# Designing a nanobody against a putative gamma-glutamylcyclotransferase: a notebook

The site on this target poses a mixed chemical problem. Oily side chains lie along a helix, with lysines, acids and tyrosines close by on neighbouring helices, strands and loops. A binder has to cover the grease without burying a charge that has no partner. The binder here is a nanobody, which reaches its target mainly through three loops: CDR1, CDR2 and CDR3. All structures and all changes in binding below are computed, not measured.

Target, putative gamma-glutamylcyclotransferase: MENKNKLFIYGTLIDPEIQELVWGRKIKGTADILKGYKKSKIKIDGAIYPLIVLSKNGKVEGLVIKVTDDELKKIDKYETDSYKRIEVDLESRKSAWVYVKNY

Starting nanobody: QVQLVESGGGLVQAGGSLRLACIASGRLSNVLVVAWFRQAPGKEREFVAAIGWNVDKTYYGESVKGRFTISRDNAKNTVYLQMNRLKPEDTAVYFCAAFRNLLGPITSPSGYQFWGQGTQVTVSS

This is the structural model for those sequences.
Amino acid sequence: MENKNKLFIYGTLIDPEIQELVWGRKIKGTADILKGYKKSKIKIDGAIYPLIVLSKNGKVEGLVIKVTDDELKKIDKYETDSYKRIEVDLESRKSAWVYVKNY
Amino acid sequence: QVQLVESGGGLVQAGGSLRLACIASGRLSNVLVVAWFRQAPGKEREFVAAIGWNVDKTYYGESVKGRFTISRDNAKNTVYLQMNRLKPEDTAVYFCAAFRNLLGPITSPSGYQFWGQGTQVTVSS
């Protein structure tokens, strides 16, 4: 029985092909909302990627997926030091990890 | 900034084998996939093979499936293309390419952000 971590995804990891390339399998997620943030953009090596920033009245729509500890390590590598993960409470009252900009 | 340098090209007789190498350097934490493409004179760039940088997921073009093998050695930051049972129609410049994020099908050149200069493979009959 695997210990499953909840991760709220809102960007490139929503794409199942990206999921397969990052951790080796496709995961169906459950729709959810993160309040207190809004979508923004970051430029990395000439390309633009999504991120979320604090916004008092903002909300971000995304998916909650369940991943193993080993899968989280692979996702940390994919996000690099440009992002960090924090724990948040979602609109559904689930607790989940989410990646935010690493200032 | 990711830099890719290909090596291992050359002249080989039909039925023979070559092993290409793509050495990656720079900010490698931003690489998700490394792929090989090839371009023969007067033709569009053709997808050959791809491998995940972080997982052992491989992809092959139909024309090379069963003859070519892509592999990775992360200790050397190198991706290899083993080409067996070479045919004259495999003659092309072979390019190594990489991306951090998939902006289209893995087989499309437009989704790749970083490219090497290419290495010539010539297969004589």
């Amino acid at each position: 029985m695997e210990n499953k971590n909840k991760l709220f995804i809102y960007g490139t990891l929503i794409d199942p092909e990206i999921q397969e390339l990052v951790w080796g399998r496709k995961i169906k997620g459950t729709a959810d909302i993160l309040k207190g943030y809004k979508k923004s953009k970051i430029k990395i090596d000439g390309a633009i990627y999504p991120l979320i920033v604090l916004s008092k009245n903002g909300k971000v729509e995304g998916l909650v997926i369940k991943v193993t500890d080993d899968e989280l390590k692979k996702i940390d590598k994919y996000e690099t030091d440009s992002y960090k993960r924090i724990e948040v409470d979602l609109e559904s009252r689930k607790s989940a990890w989410v990646y935010v900009k690493n200032y | 900034q990711v830099q890719l340098v290909e090596s291992g090209g050359g002249l080989v007789q039909a039925g023979g084998s070559l092993r290409l190498a793509c050495i990656a350097s720079g900010r490698l934490s931003n690489v998700l996939v490394v792929a090989w493409f090839r371009q023969a004179p007067g033709k569009e760039r053709e997808f050959v093979a791809a491998i995940g940088w972080n997982v052992d997921k491989t992809y092959y073009g139909e024309s090379v499936k069963g003859r070519f093998t892509i592999s990775r050695d992360n200790a050397k930051n190198t991706v290899y293309l083993q080409m067996n049972r070479l045919k004259p129609e495999d003659t092309a410049v072979y390019f190594c390419a990489a991306f951090r994020n998939l902006l289209g099908p893995i087989t499309s050149p437009s989704g790749y952000q970083f490219w090497g200069q290419g290495t010539q493979v010539t297969v004589s009959s």

Residues are numbered sequentially along each chain. The model does not settle on one way for the starting nanobody to sit on the target, so its contacts cannot be read at first. It is the first best design so far.

## 1. G52->H / Y59->R / L102->P

Two changes fall in CDR2 and one in CDR3. Glycine gives way to histidine, tyrosine to arginine, and leucine to proline. None of the old residues has a readable contact.

This variant is less likely to bind, by the model, and the starting design stays. The new residues have no settled position either, so contacts cannot explain the drop. Proline does stiffen a loop, which may matter in CDR3.

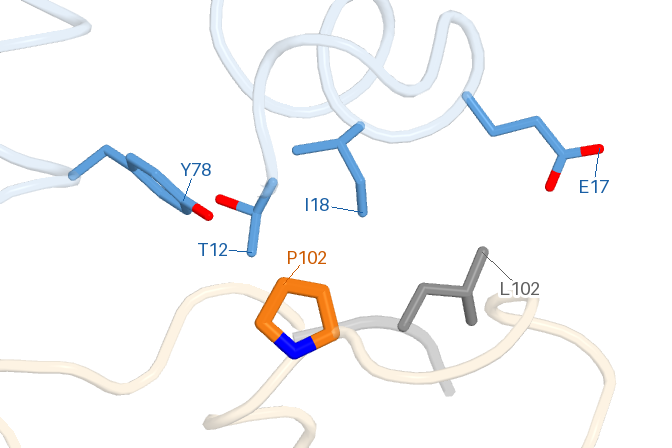
The L102->P change in close-up, old side chain gray, new one orange, with target residues T12, E17, I18 and Y78 in blue. In every panel, a dashed line is a polar contact in that particular model; the discussion ignores those that don't recur across predictions.

## 2. R27->H / N30->L

Both changes are in CDR1: a charged arginine becomes histidine, and a polar asparagine becomes oily leucine. Their earlier contacts are unknown.

The model sees no real difference in binding, and the starting design is kept. L30 now grazes the target's T80, while H27 touches nothing steadily. One light contact with a small, partly polar residue probably offers leucine little.

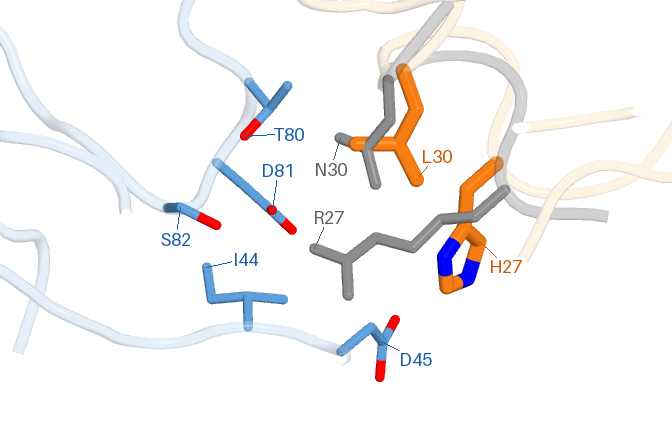
The N30->L and R27->H changes, with target residues I44, D45, T80, D81 and S82.

## 3. G52->N / N54->H

CDR2 changes twice, with glycine becoming asparagine and asparagine becoming histidine. Neither old residue has a contact that can be read.

It is a poorer predicted binder than the starting design, which remains the best. N52 and H54 are not placed reliably, so the cause stays open. Both changes add bulk, and position 52 has now lost its glycine in two weaker variants, each time with other changes alongside.

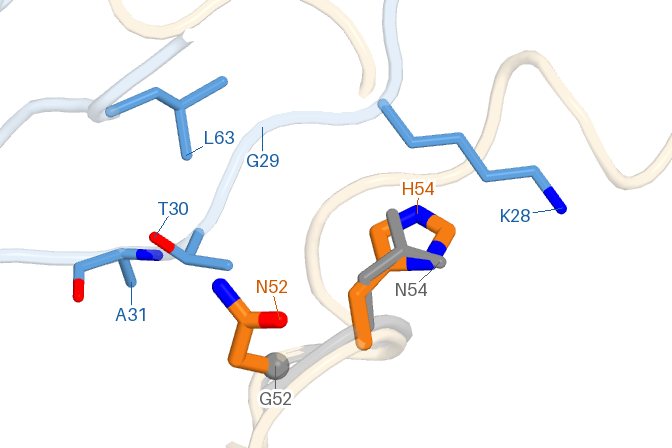
The G52->N and N54->H changes, the old binder laid onto the new pose, near target residues K28, G29, T30, A31 and L63.

## 4. N54->L / L103->R

One change puts leucine in place of asparagine in CDR2; the other puts arginine in place of leucine in CDR3. The old contacts are again unreadable.

By the model, this variant is more likely to bind, and both changes are carried forward. L54 lies against the target's V22, a match of oily surfaces that may help. R103 has no steady contact, so its share cannot be told.

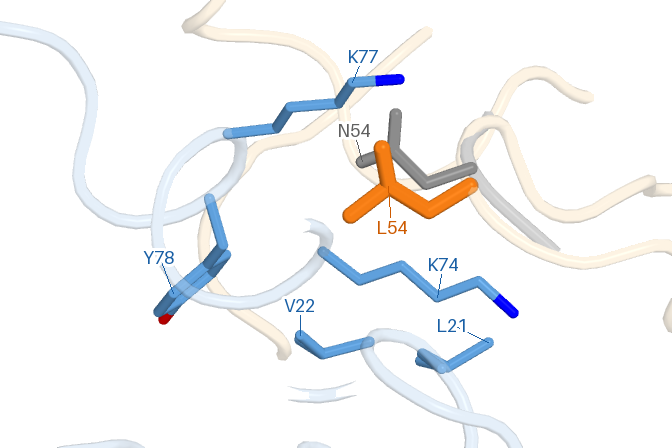
The N54->L change, with target residues L21, V22, K74, K77 and Y78.

## 5. S29->Q / L54->S

In the best design so far, S29 in CDR1 touches the target's T80, and L54 in CDR2 covers V22. Here serine becomes the longer glutamine, and leucine becomes the small, polar serine.

The result is a poorer predicted binder, so neither change is kept. The model no longer places the binder with any certainty. Losing the oily side chain opposite V22 is a plausible reason, though S29->Q may contribute.

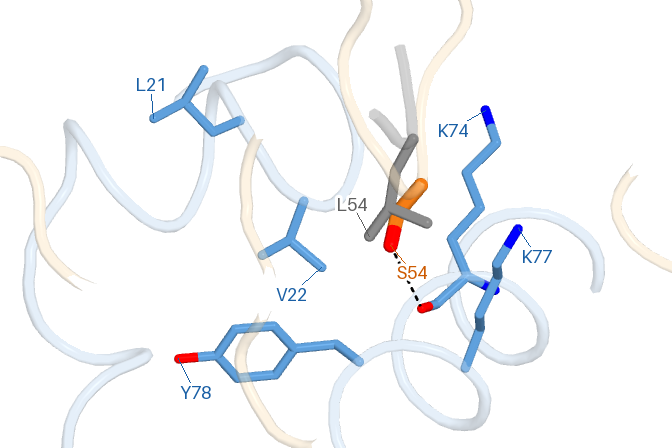
The L54->S change, with target residues L21, V22, K74, K77 and Y78.

## 6. R27->S / L54->M

R27 in CDR1 hydrogen-bonds to the target's S82, and L54 touches V22. Serine replaces the first, and methionine, still oily but more flexible, replaces the second.

Predicted binding is about level, and the best design so far is unchanged. M54 reaches V22, K74, K77 and Y78, and the binder's L32 gains I18. Against that, S27 makes no steady contact, S29 leaves T80, and R100 loses its hydrogen bond to the backbone of Y78. Gains and losses may roughly cancel.

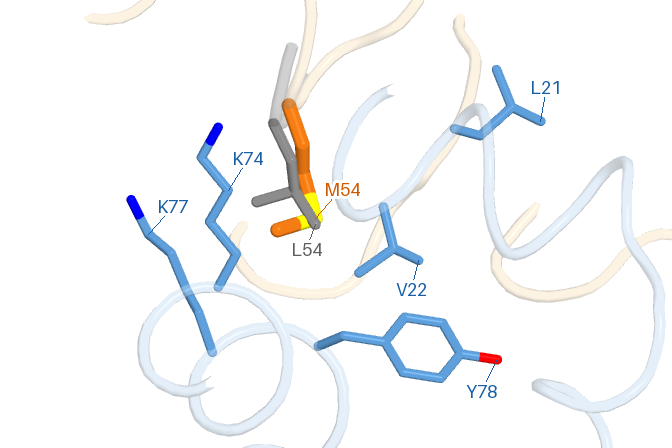
The L54->M change, with target residues L21, V22, K74, K77 and Y78.

## 7. G52->A / N101->R / P105->V

G52 in CDR2 and P105 in CDR3 have no steady contact, while N101 in CDR3 lightly meets the target's T12 and Y78. They become alanine, valine and arginine.

This is a better predicted binder, and all three changes are carried forward. The binder shifts on the target. R101 lies against Y49 and Y78 and forms a salt bridge with E79, a natural pairing of opposite charges that may account for part of the gain. A52 and V105 only skim L21 and E17, while S29 loses T80 and V55 loses L21.

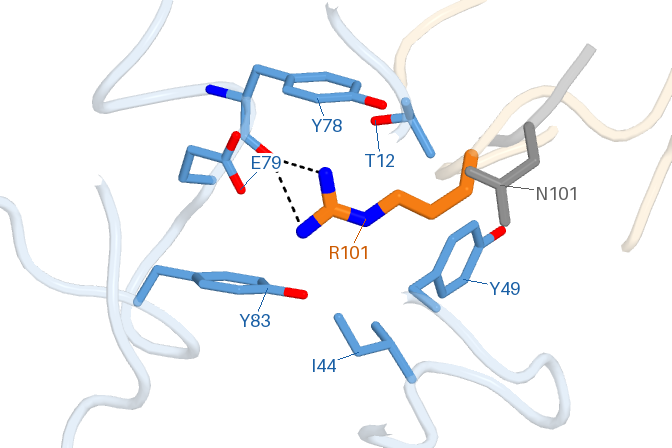
The N101->R change, with target residues T12, I44, Y49, Y78, E79 and Y83.

## 8. L54->M / R101->N

L54 now covers V22, K77 and Y78, and R101 holds E79, Y49 and Y78. Methionine replaces the leucine, and asparagine returns at 101.

The model rates this variant less likely to bind, so leucine and arginine stay. M54 keeps V22 and K77 and trades Y78 for K74, and V55 regains L21. N101 still touches and hydrogen-bonds to Y49, but an uncharged side chain cannot replace the salt bridge with E79, a likely cost.

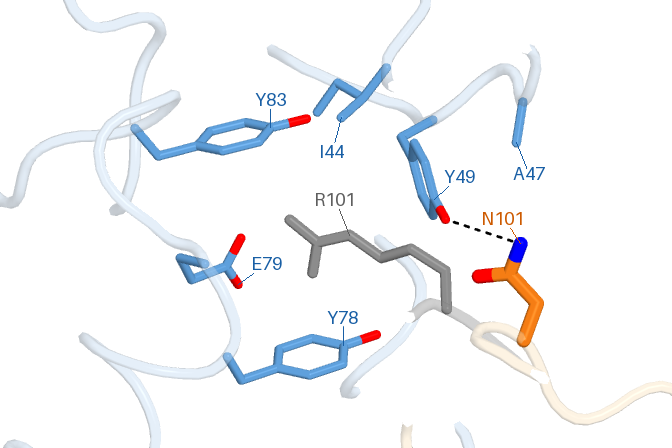
The R101->N change, with target residues I44, A47, Y49, Y78, E79 and Y83.

## 9. L32->W / I106->Y

L32 in CDR1 sits against the target's L21, V22 and Y78, and I106 in CDR3 touches L21. Each becomes a larger aromatic residue, tryptophan and tyrosine respectively.

Predicted binding falls steeply, and neither change is kept. The model loses its settled pose. Both new side chains may be too bulky for the space around L21, but the pair cannot be separated.

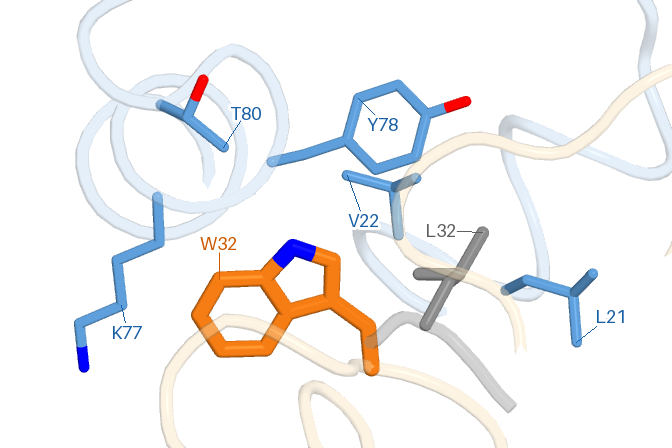
The L32->W change, with target residues L21, V22, K77, Y78 and T80.

## 10. F99->A / Q113->A

Both residues are in CDR3. F99 just reaches the target's L21, and Q113 has no steady contact. Alanine replaces each.

By the model, this variant is far more likely to bind, and both alanines are carried forward. A99 touches nothing steadily, but A113 and F114 now rest against D45, R100 forms a salt bridge with D45, and R101 adds I44. Trimming two side chains may let the loop sit closer; which alanine matters more is unknown.

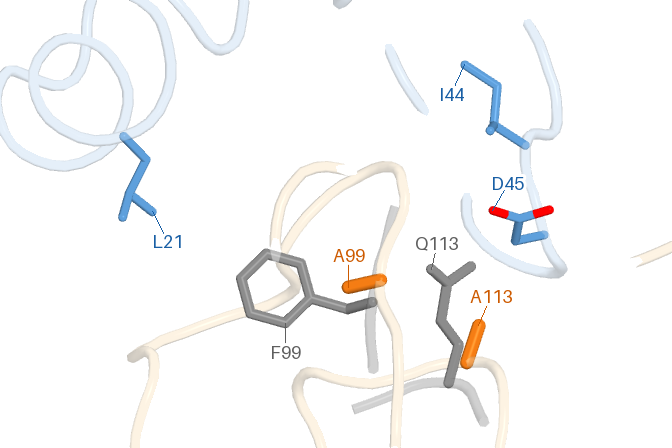
The Q113->A and F99->A changes, with target residues L21, I44 and D45.

## 11. L32->M / L54->Y / F114->V

L32 covers the target's L21, V22 and Y78, L54 covers V22 and K77, and F114 leans on D45. The replacements are methionine, tyrosine and valine.

It is a much poorer predicted binder, and the best design so far stands. No reliable pose remains. Three contact residues change at once, so the loss of fit cannot be pinned on any one.

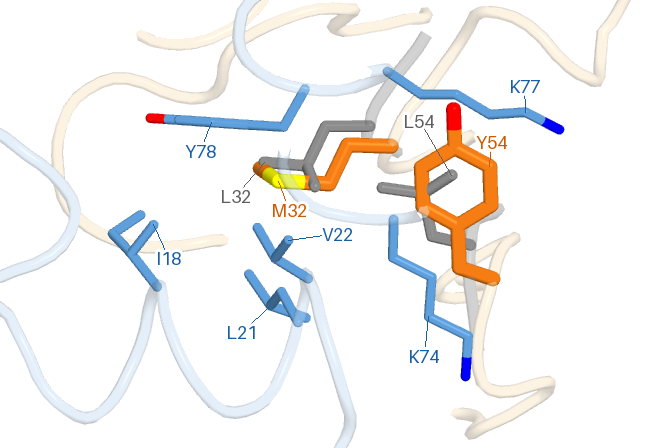
The L54->Y and L32->M changes, with target residues I18, L21, V22, K74, K77 and Y78.

## 12. L28->T / S108->D

L28 in CDR1 and S108 in CDR3 both lack steady contacts. Threonine makes the first more polar, and aspartate gives the second a negative charge.

The variant is less likely to bind, by the model, and is set aside. T28 and D108 still touch nothing steadily, and the binder's K57 even gains G24. The contacts do not explain this result.

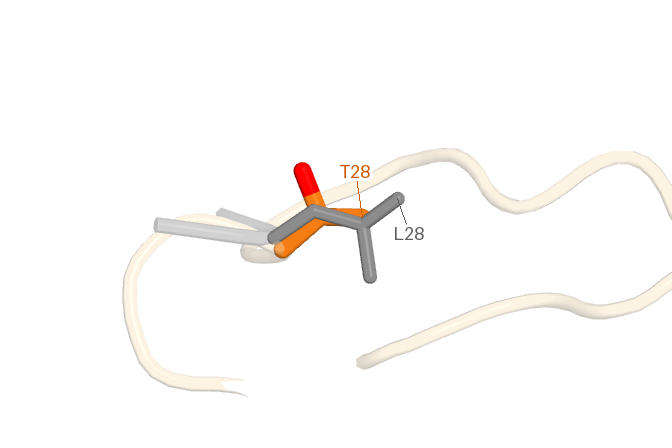
The L28->T change, with no target residue close enough to be drawn.

## 13. A52->W / L102->I / R103->V

A52 in CDR2 touches the target's L21. In CDR3, L102 brushes I18 and L21, and R103 lies along A47. They become tryptophan, isoleucine and valine.

The model predicts much weaker binding, so all three old residues remain. The pose is lost. Tryptophan is far larger than alanine and may not fit against L21, though the CDR3 changes could also be at fault.

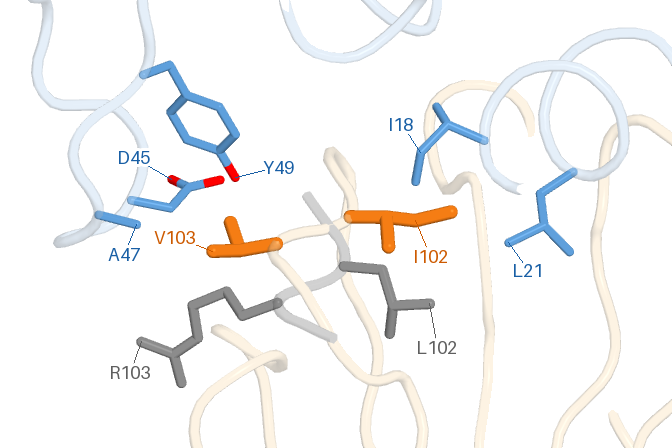
The R103->V and L102->I changes, with target residues I18, L21, D45, A47 and Y49.

## 14. K57->I / R101->N / F114->H

K57 in CDR2 has no steady contact. R101 touches I44, Y49 and Y78, hydrogen-bonds to the backbone of Y78 and pairs with E79, while F114 meets D45. Isoleucine, asparagine and histidine replace them.

This is a far poorer predicted binder, and none of the changes is kept. N101 retains only Y49, and H114 holds nothing steadily. Contacts from L32 to V22, L54 to K77 and A113 to D45 go too. I57 grazes E20 and G24, Y59 hydrogen-bonds to E20 and I106 touches L21, which seems poor compensation for the lost charge pairing.

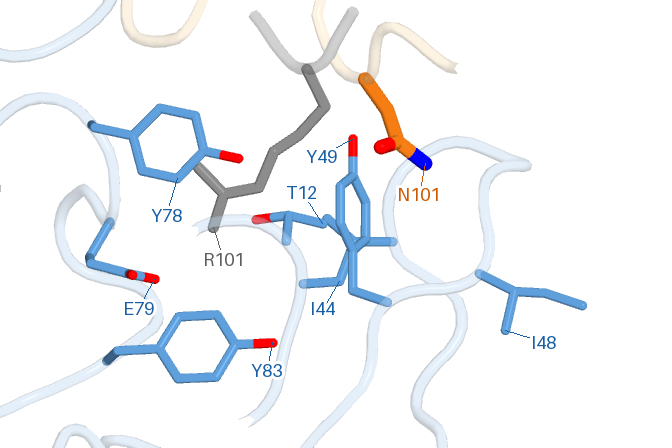
The R101->N change, with target residues T12, I44, I48, Y49, Y78, E79 and Y83.

## 15. R27->D / F114->Y

R27 has no steady contact in this pose, and F114 rests on the target's D45. Aspartate reverses the charge at 27, and tyrosine adds a hydroxyl at 114.

Predicted binding is weaker, and the best design so far holds. Y114 stays on D45 and even adds a hydrogen bond, while D27 touches nothing steadily. The contacts therefore do not account for the drop.

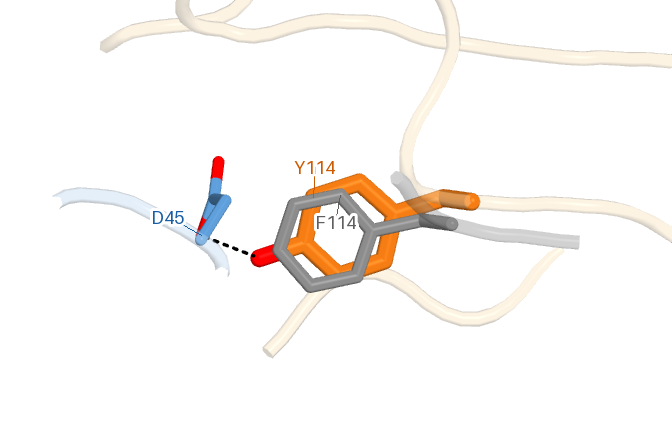
The F114->Y change, with target residue D45.

## 16. L54->Y / R100->H / F114->K

L54 covers V22 and K77, R100 forms a salt bridge with the target's D45, and F114 rests on D45. They become tyrosine, histidine and lysine.

By the model, the variant is much less likely to bind, and it is dropped. Y54 keeps V22 and K77 and gains Y78, including a hydrogen bond to its backbone. But H100 moves to T80, K114 finds no steady partner, and A113 leaves D45. Losing every contact with that acid is a likely part of the cost.

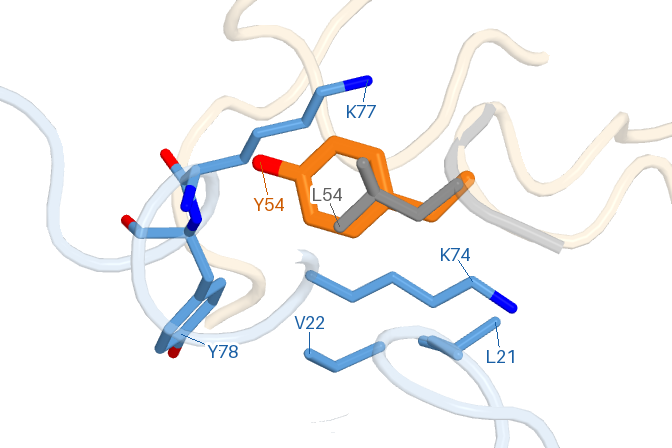
The L54->Y change, with target residues L21, V22, K74, K77 and Y78.

## 17. R27->N / V55->I / R101->W

R27 has no steady contact, V55 in CDR2 touches the target's W23, and R101 keeps its contacts with I44, Y49, Y78 and E79. Asparagine, isoleucine and tryptophan take their places.

The variant is a far poorer predicted binder, and the previous residues stay. The model cannot place it reliably. Tryptophan has no charge to pair with E79, a plausible reason, although the other two changes are not excluded.

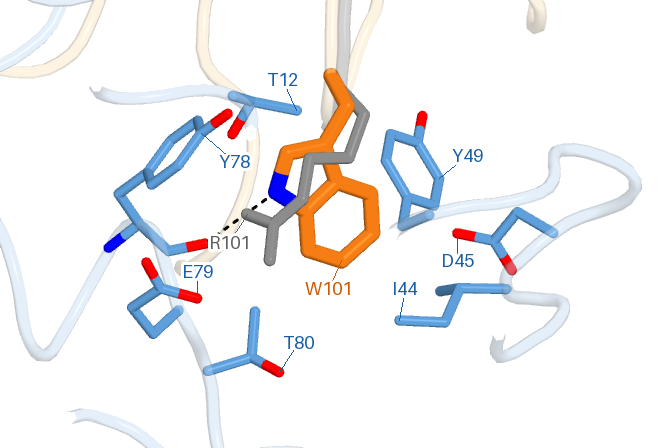
The R101->W change, with target residues T12, I44, D45, Y49, Y78, E79 and T80.

## The final design

The overall best is the variant from section 10. It carries G52->A, N54->L, F99->A, N101->R, L103->R, P105->V and Q113->A, and is predicted to bind far better than the starting design. The model is moderately confident in its interface; whether it really binds is unknown.

Final nanobody: QVQLVESGGGLVQAGGSLRLACIASGRLSNVLVVAWFRQAPGKEREFVAAIAWLVDKTYYGESVKGRFTISRDNAKNTVYLQMNRLKPEDTAVYFCAAARRLRGVITSPSGYAFWGQGTQVTVSS

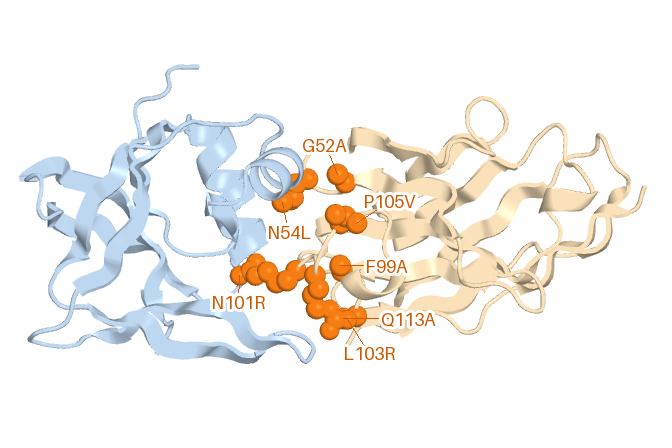
The whole final complex, target pale blue and binder pale orange, with side chains that differ from the start as orange spheres.

## What this target wants from a binder

Every variant combines changes, so these lessons describe what the predictions favor, not proven effects of single residues.

The helix around the target's L21 and V22 favors compact, oily side chains. Leucine at binder position 54 has the best support: serine and tyrosine appear only in weaker variants, while methionine is level once and weaker once. L32 covers the same patch, and both variants that replace it, with tryptophan or methionine, fall far behind. Position 52 favors something small. Alanine sits there in the final design, whereas histidine, asparagine and tryptophan all occur in weaker variants. V55, against W23, is best left alone for now.

The target's acids favor arginine. R101 pairs with E79 and also lies along I44, Y49 and Y78; asparagine in two variants and tryptophan in one come with weaker predicted binding. R100 pairs with D45, and the one variant that replaces it is much weaker. R103 lies along A47, with thinner evidence.

Around D45, the predictions favor A113 beside F114. Valine, histidine, tyrosine and lysine at 114 all belong to weaker variants, even though tyrosine keeps the contact.

Position 27 remains unclear: its replacements range from level to far weaker, and it has no steady contact in the final design. What to avoid is bulk near L21, the loss of charge opposite E79 and D45, and changing several contact residues at once. A new contact alone is no guarantee of better predicted binding.